Single substitutions in a nanobody against a CBS domain-containing protein

The target is a CBS domain-containing protein from Planctomycetota, and the sequence used may represent only one domain of it.

Target sequence: MRKTIAELMSVDFVTVTARMSLEEALILLLESDATELCVVDGQDRFEGIVTDYDLLKSHLNLNGQLASHAVGSIISRAVTVLPANAFIEQAIPLFRDGSCSRAYVCRDGRLLGRISRSNVLSHLSGRDRVVETPPAVRSVRTTLSTGHSATIDTREATPPAPLFMATPTVSVLGSLCVERS

The site takes in a loop-rich stretch from Met9 to Met20, helical residues from Glu24 to Ser32, and Val40, Asp44, Arg107 and Leu111. It also includes parts of the segment from Arg129 to Thr154.

The binder is a 125-residue nanobody (VHH) with three binding loops, CDR1 to CDR3. Residues are numbered sequentially along each chain, without an antibody numbering scheme.

Starting nanobody: DVQLVESGGGLVQPGGSLRLSCAASGRAFSLQSFGWFRQAPGKAREFVVAINSDGSIFDAVSLEGRFTISRDNAKNTVYLQINSLRPEDTAVYYCASGYTIGRALLRRPEAYKYWGQGTLVTVSS

This is the structural model for those sequences.
Amino acid sequence: MRKTIAELMSVDFVTVTARMSLEEALILLLESDATELCVVDGQDRFEGIVTDYDLLKSHLNLNGQLASHAVGSIISRAVTVLPANAFIEQAIPLFRDGSCSRAYVCRDGRLLGRISRSNVLSHLSGRDRVVETPPAVRSVRTTLSTGHSATIDTREATPPAPLFMATPTVSVLGSLCVERS
Amino acid sequence: DVQLVESGGGLVQPGGSLRLSCAASGRAFSLQSFGWFRQAPGKAREFVVAINSDGSIFDAVSLEGRFTISRDNAKNTVYLQINSLRPEDTAVYYCASGYTIGRALLRRPEAYKYWGQGTLVTVSS
Repeated sequence: MRKTIAELMSVDFVTVTARMSLEEALILLLESDATELCVVDGQDRFEGIVTDYDLLKSHLNLNGQLASHAVGSIISRAVTVLPANAFIEQAIPLFRDGSCSRAYVCRDGRLLGRISRSNVLSHLSGRDRVVETPPAVRSVRTTLSTGHSATIDTREATPPAPLFMATPTVSVLGSLCVERS
Repeated sequence: DVQLVESGGGLVQPGGSLRLSCAASGRAFSLQSFGWFRQAPGKAREFVVAINSDGSIFDAVSLEGRFTISRDNAKNTVYLQINSLRPEDTAVYYCASGYTIGRALLRRPEAYKYWGQGTLVTVSS
């Protein structure tokens, strides 16, 4: 059975919203030891990334005054997006020529994970991490100050065969690969 | 750099209740998501309940609402209230955290970067 991108991807990414201040985003990046933050909206729809480089530039340009500026002002939108139900073979060409080191895996615009050259290498070398199907979560309750609850059903359907290499559109995400070190 | 310390485990009788605490260190507590997981001897680690940074709560349907999570941002502490305890609830309970975990990922242990050492809950008659 061929493996999908969703079965290979990493899910340990750190998210922020466009309305979060740059000061909060910097604290989050430093505390998490991340080199990038994934920008999502309140429905987990992917809007782009903010890297440590972007935050460094902002810190220098704003003379350290980050609190009054929002993540939305510095989002990098030129990133590579792949559908979660694509097969791994369809992603390999993106990484083969060295022009792309990381892609972002989405379903219906919602960010689910990231895939890097190392994920692909682990797969090709037979050193895959075991990815177990998580149990279904059928009940979600919100305990905010209002005291009401809500139920959200999050299911991942069996993927159909994907139809293309993810050549991302410039309007959502262009082709951007994380610099190779 | 987050450190998590669970407490409150112990021996309880079936039908009883227990409250676990998870003290979190480090900065930006209000930006973290927290989850409770449990592991019975010889079994895989199992998702119990999670609370996101915005206060949204997600629990496992199979546990029938007997497990309630809450957070106190002023005390940097997360709680797990366990009601109507059953012998099958016997496990080591772990507190876990990560920064702003997506809703679809809250049940996945791989999404959580920081873990406590666990606290044992034993339910016996």

All structures here are computer models, and the effects on binding are predicted from them, not measured. Each variant carries one substitution and is compared with the reference, the best design up to that point.

1. The first variant changes tyrosine 99 to lysine in CDR3. The starting design has no reliable placement on the target, so Tyr99 has no assignable partners. Lysine, when placed in the reference, is predicted to shift binding unfavorably. The placement stays uncertain, leaving no contacts to explain the result, and the tyrosine is kept.

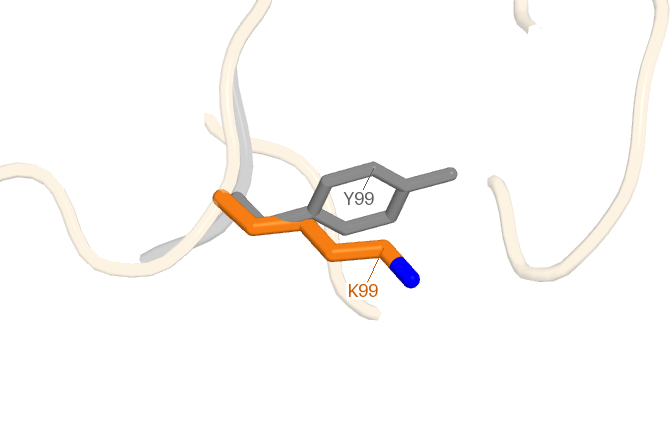
Tyrosine 99 to lysine, with the old binder laid onto the new pose, old side chain gray and new orange; target residues are blue in close-ups, but none is near enough to appear here. Only one of the repeated predictions is pictured each time, with dashes for its possible hydrogen bonds; some don't hold up in repeat predictions, and the text doesn't count them.

2. In CDR1, arginine 27, whose contacts are likewise unknown, changes to asparagine. This variant's predicted affinity probably stays level with the reference. Removing the positive charge does not settle the binding geometry, and the substitution is not adopted.

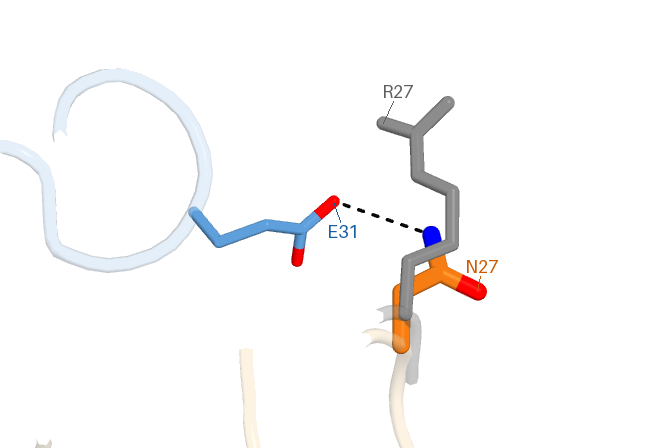
Arginine 27 to asparagine, shown with target Glu31.

3. Phenylalanine 58 to lysine replaces a CDR2 residue with no established partner. In the models, it likely leaves complex formation unaffected. With neither version docked dependably, this says little about whether the position needs an aromatic ring. Phe58 stays.

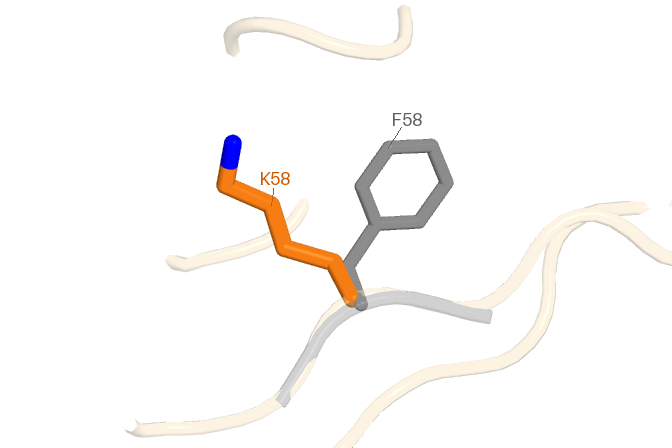
Phenylalanine 58 to lysine, with the old binder laid onto the new pose and no target residue near enough to draw.

4. Arginine 27, still without defined contacts, changes to phenylalanine. The substitution shifts computed binding unfavorably and is dropped. A hydrophobic ring may suit this position less than a polar side chain does, but no trustworthy interface supports that inference.

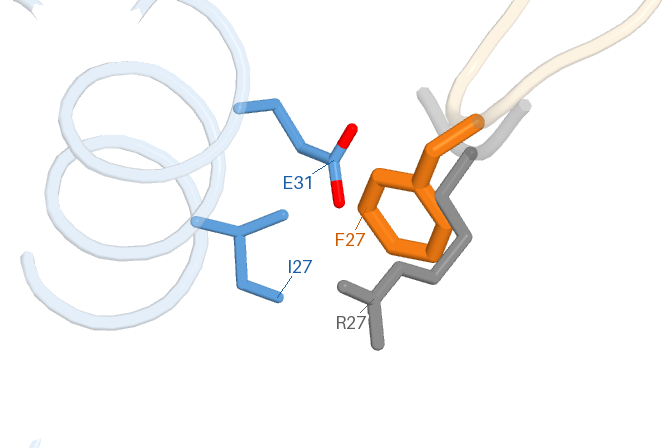
Arginine 27 to phenylalanine, shown with target Ile27 and Glu31.

5. Arginine 27 to lysine keeps the charge at the same unplaced position. The variant's modelled affinity probably stays level with the reference, and its orientation remains unresolved. Lysine and asparagine both appear tolerated, but neither displaces arginine.

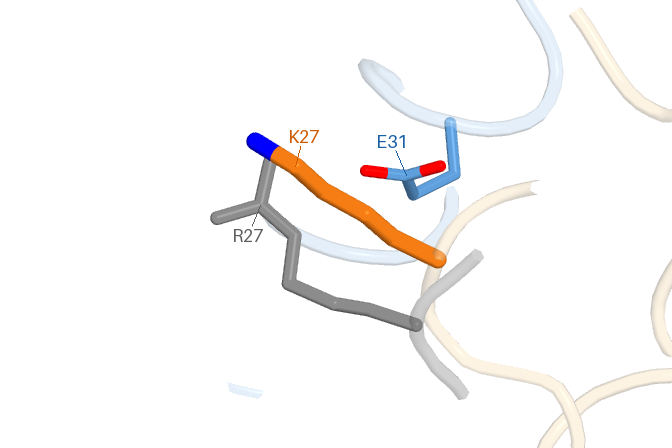
Arginine 27 to lysine, shown with target Glu31.

6. In CDR3, leucine 105, which cannot yet be assigned a partner, changes to phenylalanine. The prediction is that this likely disfavors complex formation. The larger ring may fit less well, although the model is too uncertain to show it. Leucine is retained.

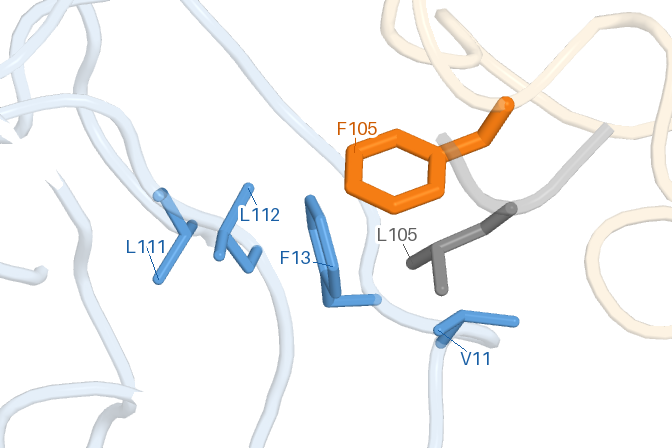
Leucine 105 to phenylalanine, shown with target Val11, Phe13, Leu111 and Leu112.

7. Tyrosine 99, its partners still undetermined, changes to serine. Placed in the reference, serine shifts predicted binding unfavorably and is discarded. No dependable complex emerges, but the result hints that a hydroxyl cannot stand in for the whole aromatic side chain.

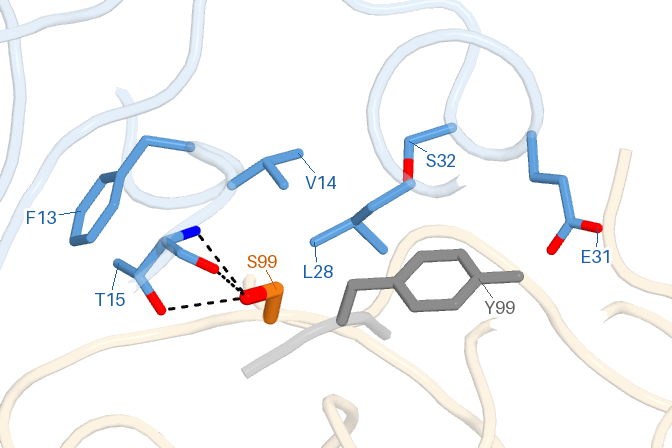
Tyrosine 99 to serine, shown with target residues including Val14, Leu28, Glu31 and Ser32.

8. Tyrosine 99 to arginine alters the same residue, again without known contacts. This variant's computed affinity probably sinks below the reference. Its placement is also unreliable, so the cause is unclear, and the starting design remains the reference.

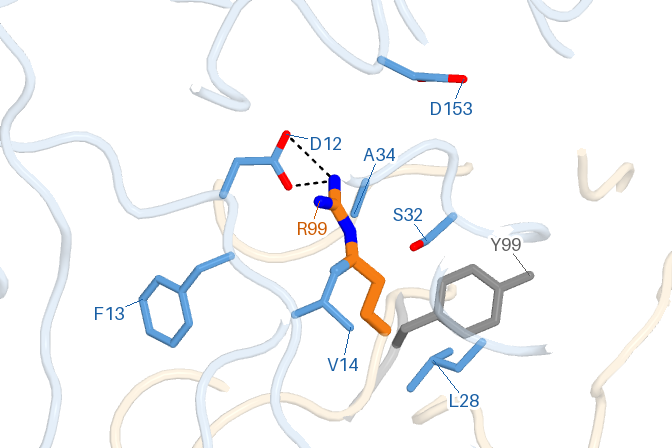
Tyrosine 99 to arginine, with the old binder laid onto the new pose, near target residues including Phe13, Val14, Leu28 and Ser32.

9. Glycine 102 to isoleucine adds a side chain at a CDR3 position with no defined contacts. In the models, the substitution likely favors complex formation, and by a large margin. The nanobody now takes a credible position, with Ile102 resting against target Phe13 and Asp44. The branched hydrocarbon plausibly covers surface that glycine cannot reach, and it may also stiffen the loop. This variant becomes the reference.

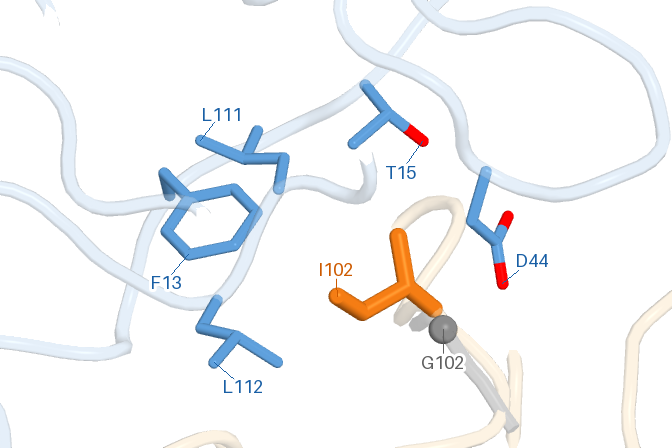
Glycine 102 to isoleucine, with the old binder laid onto the new pose, near target Phe13, Thr15, Asp44, Leu111 and Leu112.

10. Alanine 111 of CDR3, which only grazes target Val11, changes to tryptophan. Placed in the new reference, it shifts predicted binding very unfavorably. The well-defined placement disappears, possibly because the bulky indole has no room there or distorts the loop. Alanine stays.

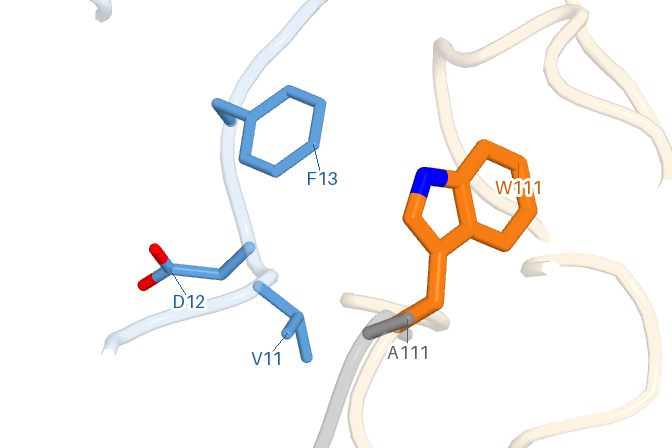
Alanine 111 to tryptophan, shown with target Val11, Asp12 and Phe13.

11. Arginine 108 to lysine alters a CDR3 residue that lies against target Val11. The variant's modelled affinity probably sinks below the reference. Lysine makes no consistent contact, the nanobody shifts, and its Tyr114 loses a hydrogen bond to the backbone of target Glu31. Since the charge is conserved, arginine's reach and flat guanidinium group may be what matters, and arginine is kept.

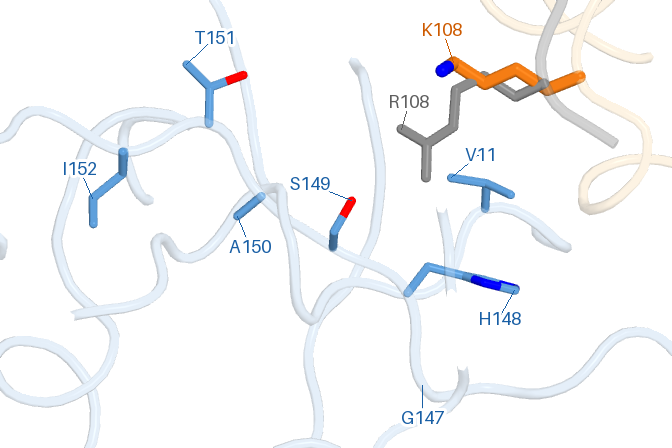
Arginine 108 to lysine, shown with target Val11 and the stretch from Gly147 to Ile152.

12. Leucine 105, now seated on target Val11 and Phe13, changes to proline. This likely disfavors complex formation, with a large predicted penalty. Proline keeps the Val11 contact but loses Phe13. The nanobody moves, gaining contacts with target Glu24 and Glu31, while its Arg27 stops resting on Glu31 and its Thr100 loses hydrogen bonding to target Thr15. Proline is short and constrains the backbone, so this result and the phenylalanine result together suggest that leucine's size and shape suit the patch. Leu105 stays.

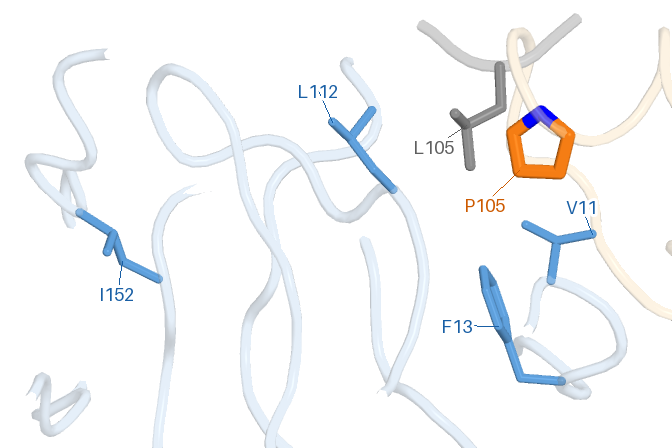
Leucine 105 to proline, shown with target Val11, Phe13, Leu112 and Ile152.

13. Tyrosine 99 to arginine is repeated with Ile102 present, where the tyrosine lies against target Leu28, Glu31 and Ser32. The substitution shifts computed binding unfavorably. Arginine forms a salt bridge with Glu31, hydrogen-bonds to Ser32 and, through its backbone, to Thr15, and touches Val14. However, it gives up Leu28, and the nanobody rearranges much as in variant 12. Lysine, serine and arginine all lack the aromatic ring, whose packing on the target helix appears to outweigh added polar bonds. Tyr99 is retained.

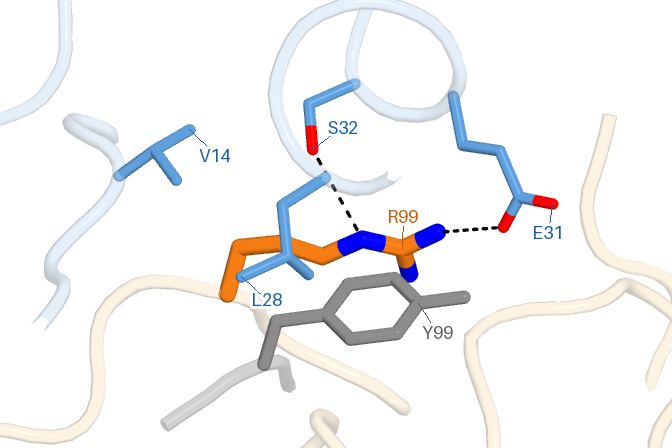
Tyrosine 99 to arginine, shown with target Val14, Leu28, Glu31 and Ser32.

14. Isoleucine 102, in contact with target Phe13 and Asp44, changes to serine. This variant's predicted affinity probably sinks below the reference. Serine touches only Phe13, binder Thr100 loses a hydrogen bond to target Thr15, and binder Arg103 loses its salt bridge with target Asp44. As with glycine, the residue seems too small to anchor the loop, and isoleucine stays.

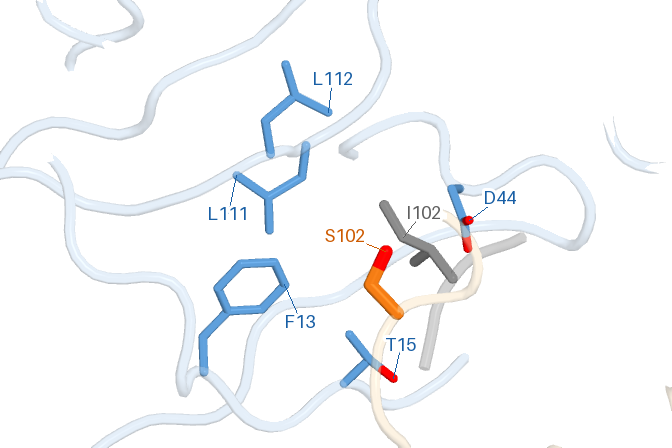
Isoleucine 102 to serine, shown with target Phe13, Thr15, Asp44, Leu111 and Leu112.

15. Arginine 103 of CDR3 changes to alanine. The arginine forms a salt bridge with target Asp44, bonds to it through its own backbone, and hydrogen-bonds to the backbone of target Gly42. In the models, the substitution likely favors complex formation. Of these interactions, only the backbone bond to Asp44 survives. The nanobody shifts, so that its Val2 meets target Glu31, its Leu31 meets target Glu24, and its Arg27 trades packing on Glu31 for a backbone hydrogen bond. Binder Thr100 loses its bonds to target Thr15. Similar shifts accompany the losses in variants 12 and 13, so the contacts do not readily explain the gain. Ala103 joins Ile102 in the reference.

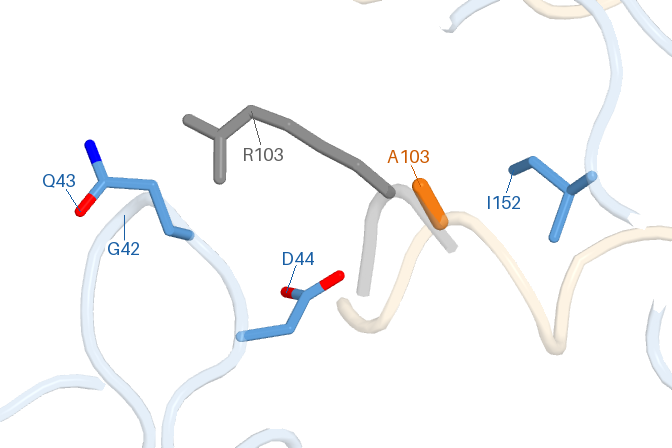
Arginine 103 to alanine, shown with target Gly42, Gln43, Asp44 and Ile152.

16. Alanine 104, a CDR3 residue that only brushes target Asp44 and Ile152, changes to glutamate. Placed in the reference, it shifts predicted binding favorably. Glu104 forms a salt bridge with the target's Arg107, and the gain plausibly comes from reaching a positive charge that alanine leaves unused. The substitution is kept.

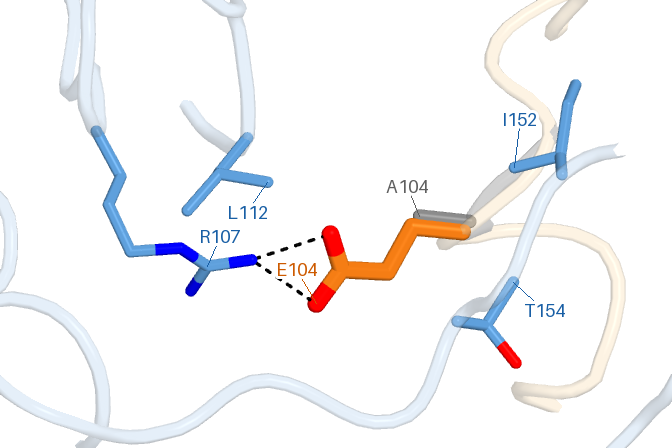
Alanine 104 to glutamate, shown with target Arg107, Leu112, Ile152 and Thr154.

The best design therefore carries Ile102, Ala103 and Glu104. It has a confidently modelled interface and is predicted to bind far better than the starting nanobody.

Final nanobody: DVQLVESGGGLVQPGGSLRLSCAASGRAFSLQSFGWFRQAPGKAREFVVAINSDGSIFDAVSLEGRFTISRDNAKNTVYLQINSLRPEDTAVYYCASGYTIIAELLRRPEAYKYWGQGTLVTVSS

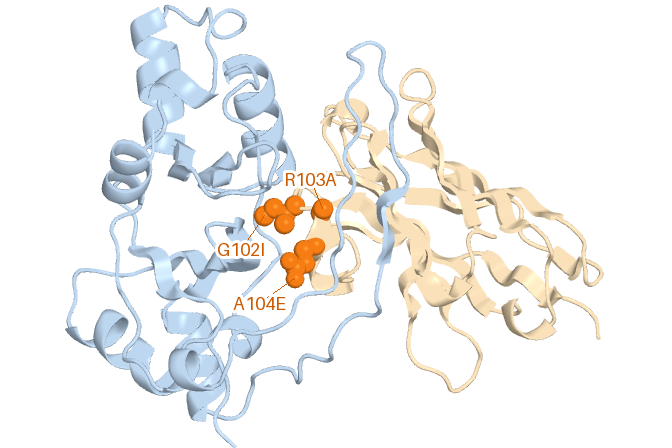
The final complex, with the target pale blue, the binder pale orange and the side chains that differ from the start as orange spheres.

For this target, the predictions favor a CDR3 anchored by hydrophobic packing. Position 102 calls for a substantial nonpolar side chain, and in the final model its isoleucine contacts target Phe13, Thr15, Val40, Asp44 and Leu111. Position 105 favors leucine against target Val11 and Phe13, and position 99 favors tyrosine against target Val14, Leu28, Glu31 and Ser32. A small residue suits position 103, whose backbone bonds to target Asp44, and an acidic one suits 104, opposite target Arg107. Position 108, which ends up against target Pro134, prefers arginine to lysine.

Other modelled contacts broaden the interface, though their side-chain needs are largely untested. CDR1 meets the target helix from Glu24 to Glu31. Binder Ile57, Asp59 and Val61 pair backbone to backbone with target Val140, Arg138 and Ala136, respectively, and Asp59 adds a salt bridge to Arg138.

The predictions argue against glycine or serine at binder position 102, proline at 105, tryptophan at 111, and basic or small polar replacements for Tyr99. With less certainty, they also disfavor phenylalanine at 27 and 105. Salt bridges are best judged individually, since the models reward the one gained at 104 but prefer designs without those at 99 and 103.